# Nanobody substitutions against an Rrf2 family regulator

The starting design was a 122-residue nanobody with no well-defined predicted position on its target, an Rrf2 family transcriptional regulator from Bacteroidia (possibly one domain of it). All structures and binding effects described here were computed, and none were measured.

Target sequence: MKISTRTRYGLRAMIEIAGAKPDSGVFQKDIAASQSLSVKYLDHIIQALKTARLISNAKGKKSGYILTRKPSEITIFDIHRAFEPGICVVECISGNYHCDLSEGCQASGFWKQLNNLIYNYFNSITLDDLIHGRVTFEDESFSGEASRQKA

Starting nanobody: QVQLVESGGGLVQPGGSLRLSCAASGFTIESYVMGWYRQAPGKQRELVARFFKNVPKIYADSVKGRFTISGDNAKNTVYLQMNSLKPEDTAVYYCNARSRTREGTGGIEHYWGQGTQVTVSS

Structure prediction before any mutation:
């Protein structure tokens, strides 16, 4: 499974907008500058986020962008769905794929469990968690023995 | 119907420990994002810890390394182990169950317990 570039940039845009100045929002040009994106590419991302009703203009066509709801009410899955139809780690577990082994496949349970794990993670984490630094990686396993204290 | 009942609060000296429990009924804790929040007088309710099956736990920075959230599926109960307690931890602690109700609309639904008082003072 590979997260699309649009999804990656969409998440970065949402983080930037979540830090918006009161009343004015964040202008597209400022997002493009801060994220080192072309304005044309960012326009497509912004349109997807607006269509998903995750952002709106603060006051009208020429205003900056604001979130439509609190960061604590926007999940990572909500942002992902603005760009992708859902979570699907492999085609053979989707409803539309035919596989000669599909009824007897010993690996299908593993793929379904992995898919559910990713889905549950995306649904459990909010934009609020990201902007407040609550999502961290403990990298003690890279500097010593494995760390298990966050799990 | 969904019900959450907290217990285990009380008065404790700084450096002490308490274990909070949240007994859930009307749903299985495996199916919900379970959490502990706290509210000190004159302050807004804040996240303390969040627990969901097979997802990394989330903690507020102020409690990392001191508090541990856990669940017991057989007892349908969520716990908050609080160690090295400080006066700043004084608050009403609330159990929360969170579900997702609507796609892409922010329709997260919350259920709250009545709260249990924790007081840390000499």
């Amino acid at each position: 499974m590979k997260i699309s570039t649009r999804t990656r940039y969409g998440l970065r845009a949402m983080i930037e907008i979540a830090g918006a100045k009161p009343d004015s929002g964040v202008f597209q040009k400022d997002i493009a500058a801060s994220q080192s994106l072309s304005v044309k590419y960012l326009d497509h991302i912004i349109q997807a986020l607006k269509t998903a009703r995750l952002i709106s203009n603060a006051k009208g066509k020429k205003s900056g962008y604001i979130l439509t709801r609190k960061p604590s009410e926007i999940t990572i899955f909500d942002i992902h769905r603005a760009f992708e139809p859902g979570i699907c780690v492999v085609e053979c577990i989707s409803g539309n794929y035919h596989c000669d082994l599909s009824e007897g496949c010993q690996a299908s349970g593993f793929w379904k469990q992995l898919n559910n794990l990713i889905y549950n993670y995306f649904n459990s984490i909010t934009l609020d968690d990201l902007i407040h630094g609550r999502v961290t990686f403990e990298d003690e396993s890279f500097s010593g023995e494995a760390s298990r204290q966050k799990a | 119907q969904v019900q959450l009942v907290e217990s285990g609060g009380g008065l404790v000296q700084p450096g002490g420990s308490l274990r909070l429990s949240c007994a859930a009924s009307g749903f299985t804790i495996e199916s919900y994002v379970m959490g502990w929040y706290r509210q000190a007088p004159g302050k807004q309710r804040e996240l303390v810890a969040r627990f969901f099956k097979n997802v990394p736990k989330i903690y507020a920075d102020s409690v990392k390394g001191r508090f541990t959230i856990s669940g017991d599926n057989a007892k349908n109960t969520v716990y908050l182990q609080m160690n090295s307690l400080k006066p700043e931890d004084t608050a009403v602690y609330y159990c929360n169950a969170r579900s997702r109700t609507r796609e892409g609309t922010g329709g997260i639904e919350h259920y709250w317990g009545q709260g249990t008082q924790v007081t840390v003072s000499s």

Residues are numbered sequentially along each chain, without an antibody numbering scheme. Each design was made from, and compared with, the best design up to that point, called the parent.

## The CDR2 loop

The first design combined I to L at position 58 with Y to E at position 59, both in CDR2, and ranked lower than the start. Neither nanobody settled into a reliable pose, so contacts could not explain the difference.

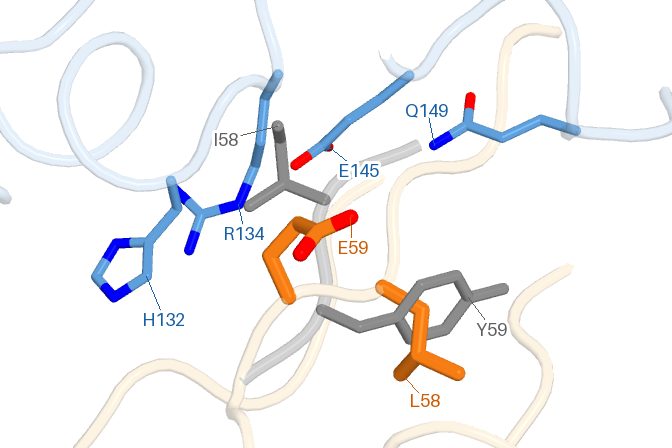
I to L at position 58 and Y to E at position 59 near target H132 and R134, with the old binder laid onto the new pose, old side chains gray, new ones orange and target residues blue. Throughout, dashed lines are the polar contacts of just the one model drawn; the text counts only contacts that most of the models share.

Substituting P to D at position 56, in the same loop, gave a poorer predicted binder. A rigid ring became a negatively charged side chain, but the pose remained uncertain and the cause was unclear.

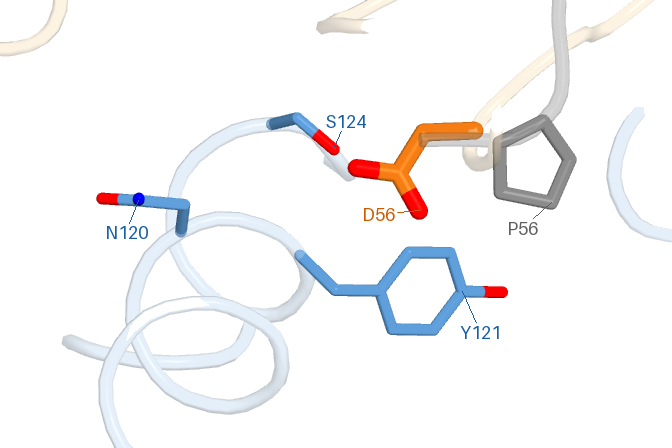
P to D at position 56, with target N120, Y121 and S124.

F to L at position 52, also in CDR2, was computed to be favorable. The nanobody now took a defined position, with its L52 resting against N120 on a target helix. The smaller, more flexible side chain may have fitted that surface more easily than an aromatic ring. This design became the parent.

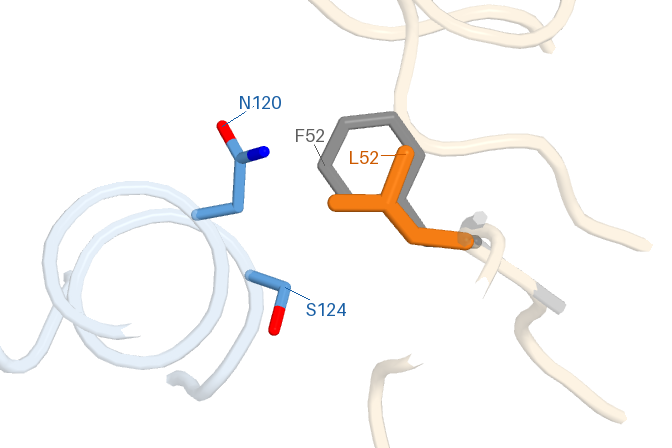
F to L at position 52, with target N120 and S124.

## CDR3 and the end of CDR2

With R to S at position 100 and G to I at position 104, both in CDR3, the nanobody was far less likely to bind, by the model. The parent's R100 had formed hydrogen bonds to target T75 and N123 and a salt bridge to target D78, despite lying near the target's positive R81. The backbone of binder G104 had hydrogen-bonded to that same arginine. The new design had no reliable pose. Serine cannot make the salt bridge and isoleucine restricts the backbone, so either could have been responsible.

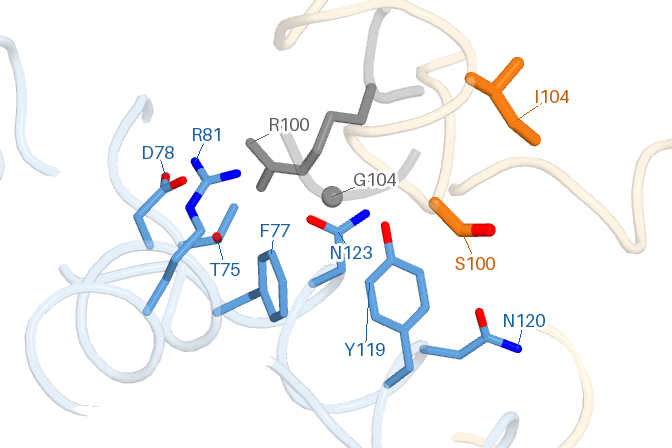
R to S at position 100 and G to I at position 104, laid onto the parent's pose, with target T75, D78, R81 and N123.

Pairing Y to W at position 59 with G to R at position 104 also ranked far lower. Binder Y59 had only grazed target R134, while G104 had bonded to target R81. The pose became uncertain. A new positive charge near target R81 might have been repelled, though the two substitutions were not separated.

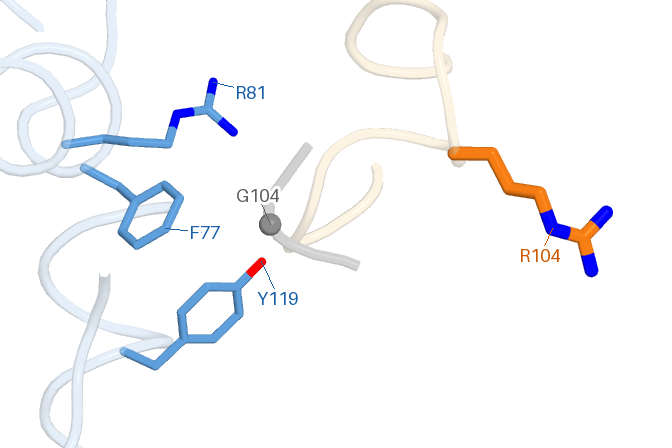
G to R at position 104, laid onto the parent's pose, with target F77, R81 and Y119.

I to Y at position 58 alone was computed to be strongly unfavorable. The parent's I58 had packed against target loop residues I125 and R134. With the larger, partly polar tyrosine, the model could no longer place the nanobody reliably.

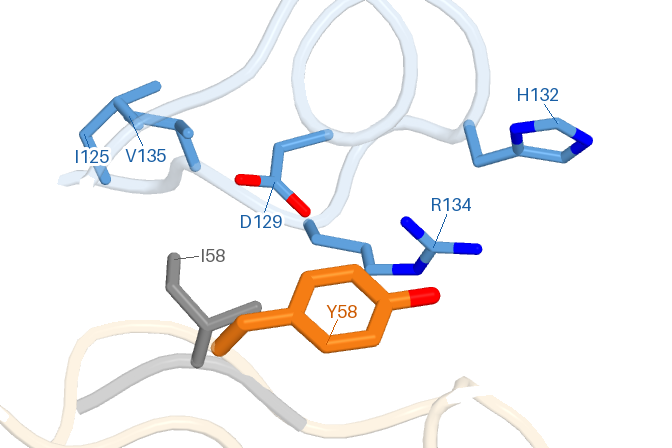
I to Y at position 58, laid onto the parent's pose, with target I125, D129 and R134.

A design with I to W at position 58 was a much poorer predicted binder. It too lacked a defined pose, suggesting that a broad ring could not take isoleucine's place against target I125 and R134.

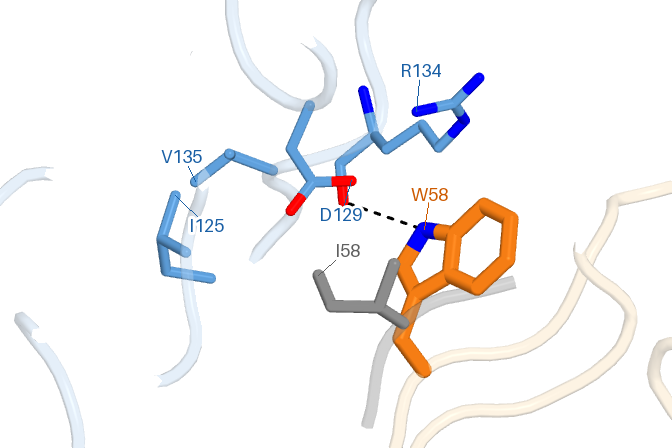
I to W at position 58, with target I125, D129 and R134.

I to A at position 58 likewise ranked far below the parent and left the pose unresolved. Alanine was probably too short to reach the two target residues. Taken together, the three single substitutions suggested a need for a medium-sized hydrophobic side chain.

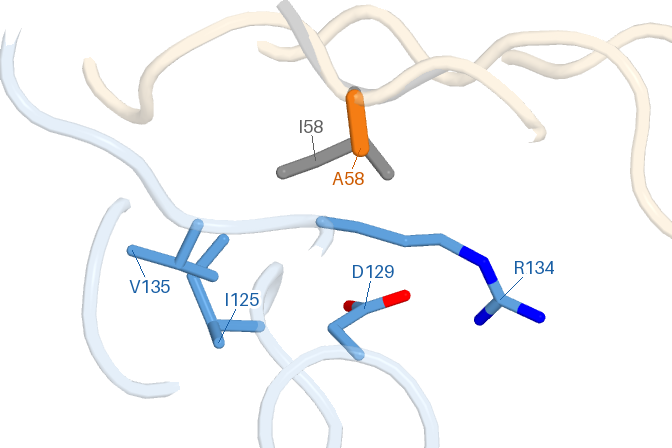
I to A at position 58, laid onto the parent's pose, with target I125 and R134.

In CDR3, R to Q at position 98 together with G to Y at position 104 made binding less likely, by the model. Binder R98 had lain against target S124 and hydrogen-bonded to the backbones of target N123 and S124, and binder G104 had bonded to target R81. No dependable pose remained. Glutamine's shorter reach or the loss of glycine's flexibility could have accounted for this.

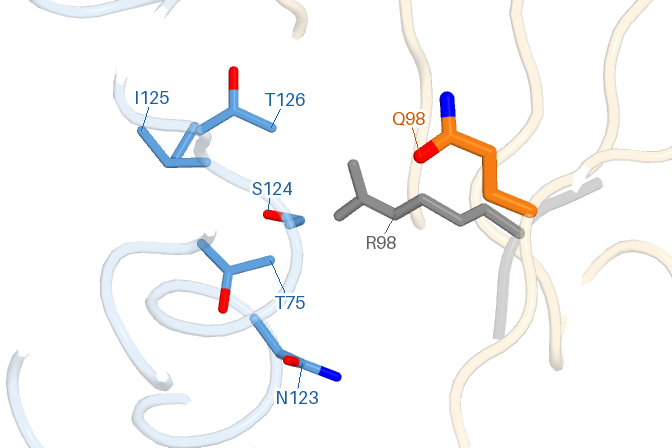
R to Q at position 98, with target N123, S124 and T126.

## CDR3 and its CDR2 neighbors

G to L at position 107, in CDR3, produced a better predicted binder. The glycine had made no persistent target contact, whereas leucine brushed R69 in a target loop. The backbone of binder G106 also gained a hydrogen bond to target R81, so the benefit may have come partly from a change in loop shape. L107 was carried forward alongside L52.

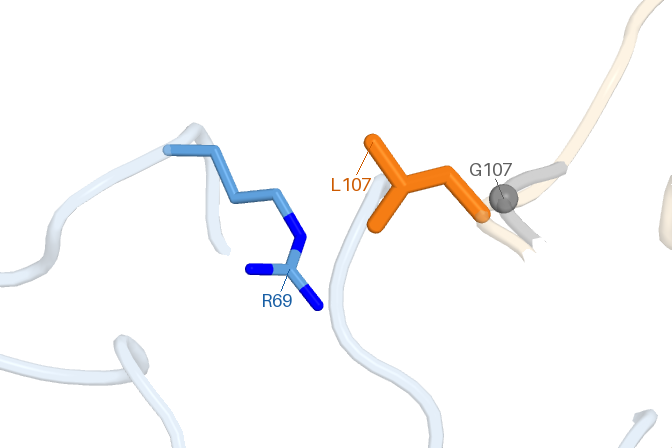
G to L at position 107, with target R69.

The design combining V to I at position 55 in CDR2 with I to L at position 108 in CDR3 ranked higher than its parent. Both positions kept their target partners, N120 and Y121 for position 55 and E73 and T75 for position 108. Elsewhere, binder L107 now packed against target R69, and binder H110 against target E73. Binder G104 and G106 lost their backbone hydrogen bonds to target R81, and G104 gained one to target Y119. The reshaped hydrophobic side chains may have let CDR3 sit more closely, although neither could be credited alone. This design became the parent.

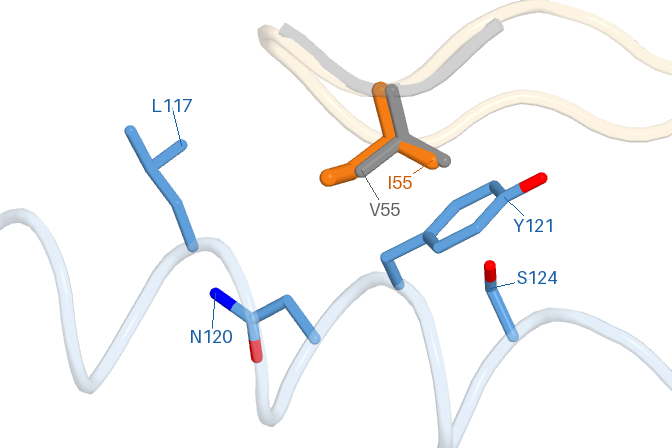
V to I at position 55, with target L117, N120, Y121 and S124.

L to E at position 107 with L to H at position 108 was computed to be highly unfavorable. Despite its complementary charge, binder E107 made only marginal contact with target R69. Binder H108 stayed against target T75 and hydrogen-bonded to target D78, but no longer packed on target E73. The pose shifted, bringing binder R50 near the like-charged target R134. Binder R100 lost its bonds to target T75 and D78. New hydrogen bonds, from binder R100 to target N120 and from the binder T101 backbone to target Y119, apparently did not compensate.

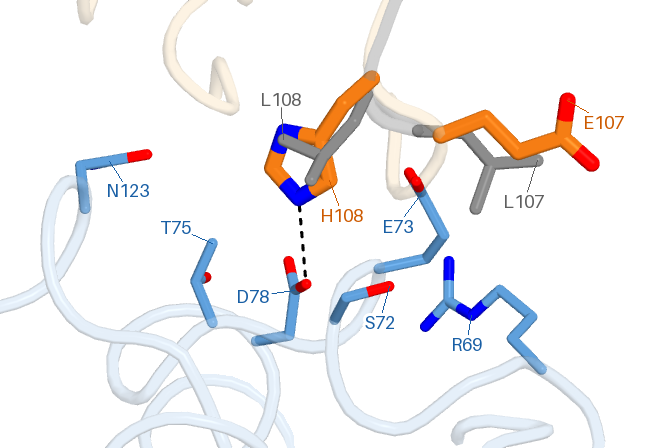
L to E at position 107 and L to H at position 108, with target R69, E73, T75 and D78.

After R to P at position 98, the nanobody was much less likely to bind, by the model. The arginine had bonded to the backbone of target N123 and packed on target S124, and the proline design had no settled pose. Proline cannot donate that hydrogen bond and may also have distorted the base of CDR3.

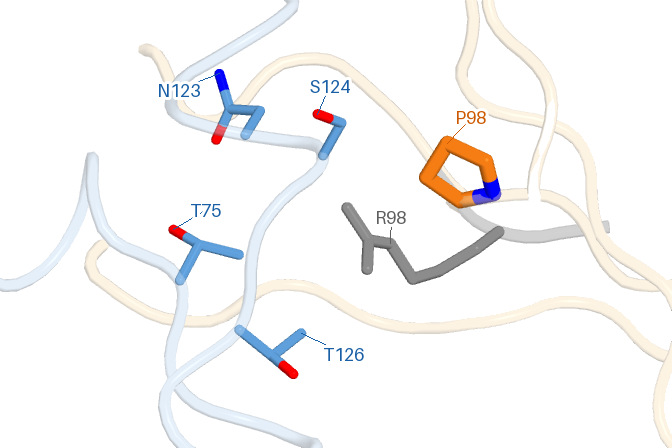
R to P at position 98, with target N123 and S124.

G to W at position 106, in CDR3, ranked far lower. Tryptophan packed against target R81, which glycine had scarcely reached, and binder R100 was no longer close to that positive charge. However, two backbone hydrogen bonds disappeared, from binder G104 to target Y119 and from binder T105 to target R81. The bulky ring probably disturbed the loop conformation that supported them.

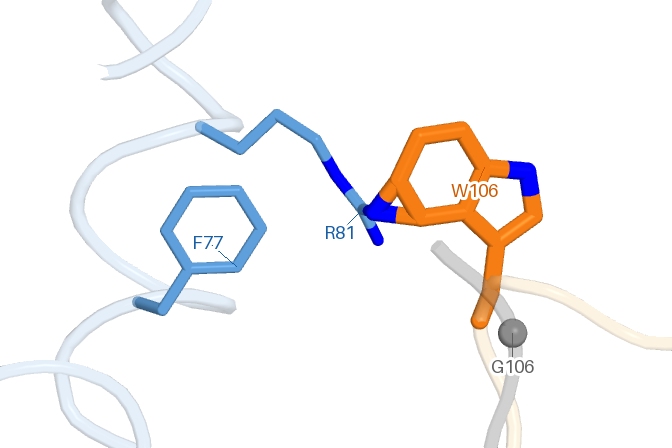
G to W at position 106, with target F77 and R81.

Substituting Y to V at position 59, in CDR2, yielded a far poorer predicted binder with no reliable pose. The tyrosine's faint contact with target R134 did not explain so large an effect. It may instead have supported the nanobody's own structure.

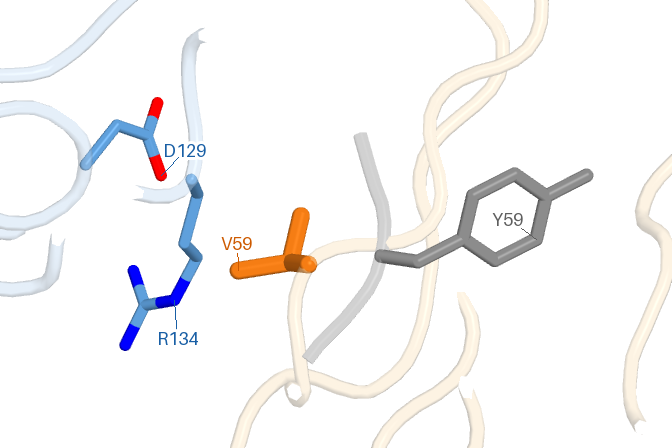
Y to V at position 59, laid onto the parent's pose, with target D129 and R134.

T to D at position 105, in CDR3, left the ranking essentially unchanged. The threonine's backbone had hydrogen-bonded to target R81, while aspartate only skimmed it and formed no salt bridge. The backbone of binder G104 switched from target Y119 to R81, perhaps offsetting the loss. The parent was retained.

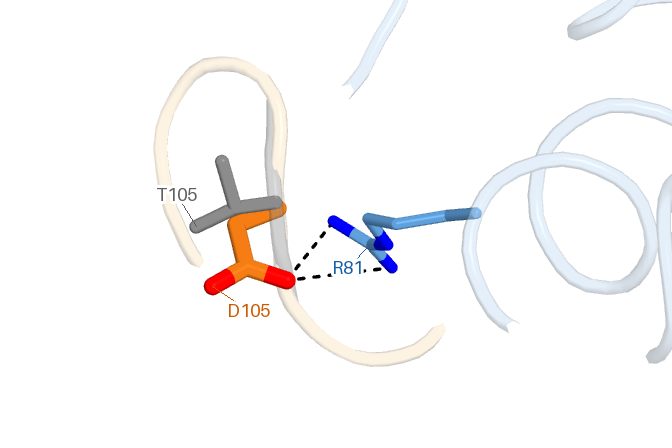
T to D at position 105, with target R81.

R to Q at position 50, in CDR2, was computed to be very unfavorable. Glutamine preserved the hydrogen bond to the backbone of target S124 but lost the salt bridge to target D129. Although binder G104 gained a backbone bond to target R81, the result suggested that the charge pair was important.

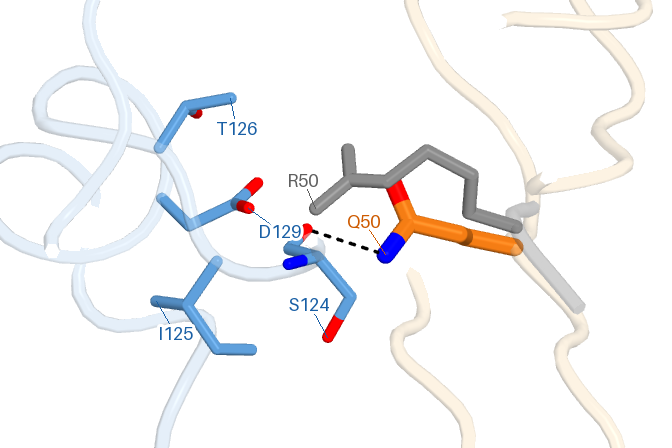
R to Q at position 50, with target S124 and D129.

## The interface as a whole

The best design carried F to L at position 52, V to I at position 55, G to L at position 107 and I to L at position 108. It was a far better predicted binder than the start, with a moderately confident interface.

Final nanobody: QVQLVESGGGLVQPGGSLRLSCAASGFTIESYVMGWYRQAPGKQRELVARFLKNIPKIYADSVKGRFTISGDNAKNTVYLQMNSLKPEDTAVYYCNARSRTREGTGLLEHYWGQGTQVTVSS

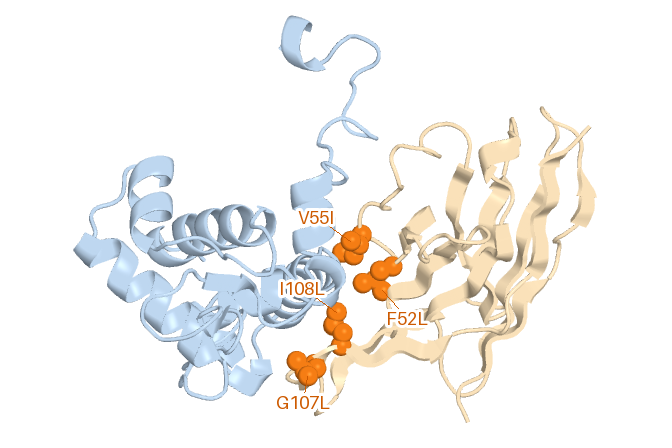
The final complex, with the target pale blue, the binder pale orange and side chains that differ from the start as orange spheres.

For this target, the predictions favored arginines that reach acidic side chains and exposed backbone. Binder R50 paired with target D129, R100 with target D78, and R98 with the backbone of target N123. Only positions 50 and 98 were tested alone.

They also favored medium-sized aliphatic side chains around these polar contacts. In CDR2, L52 and I55 covered target N120, I55 and P56 met target Y121, and I58 lay against target I125 and R134. In CDR3, L107 and L108 covered target R69, E73 and T75, with binder H110 hydrogen-bonding to target E73. Tyrosine was preferred at binder position 59 and glycine at 106, while position 105 accepted threonine or aspartate. Every design that replaced binder G104 ranked lower, though each carried a second substitution.

By these predictions, a binder should avoid losing the positive charge at position 50, aromatic rings or alanine at 58, proline at 98, a bulky ring at 106, and polar replacements at 107 and 108 together.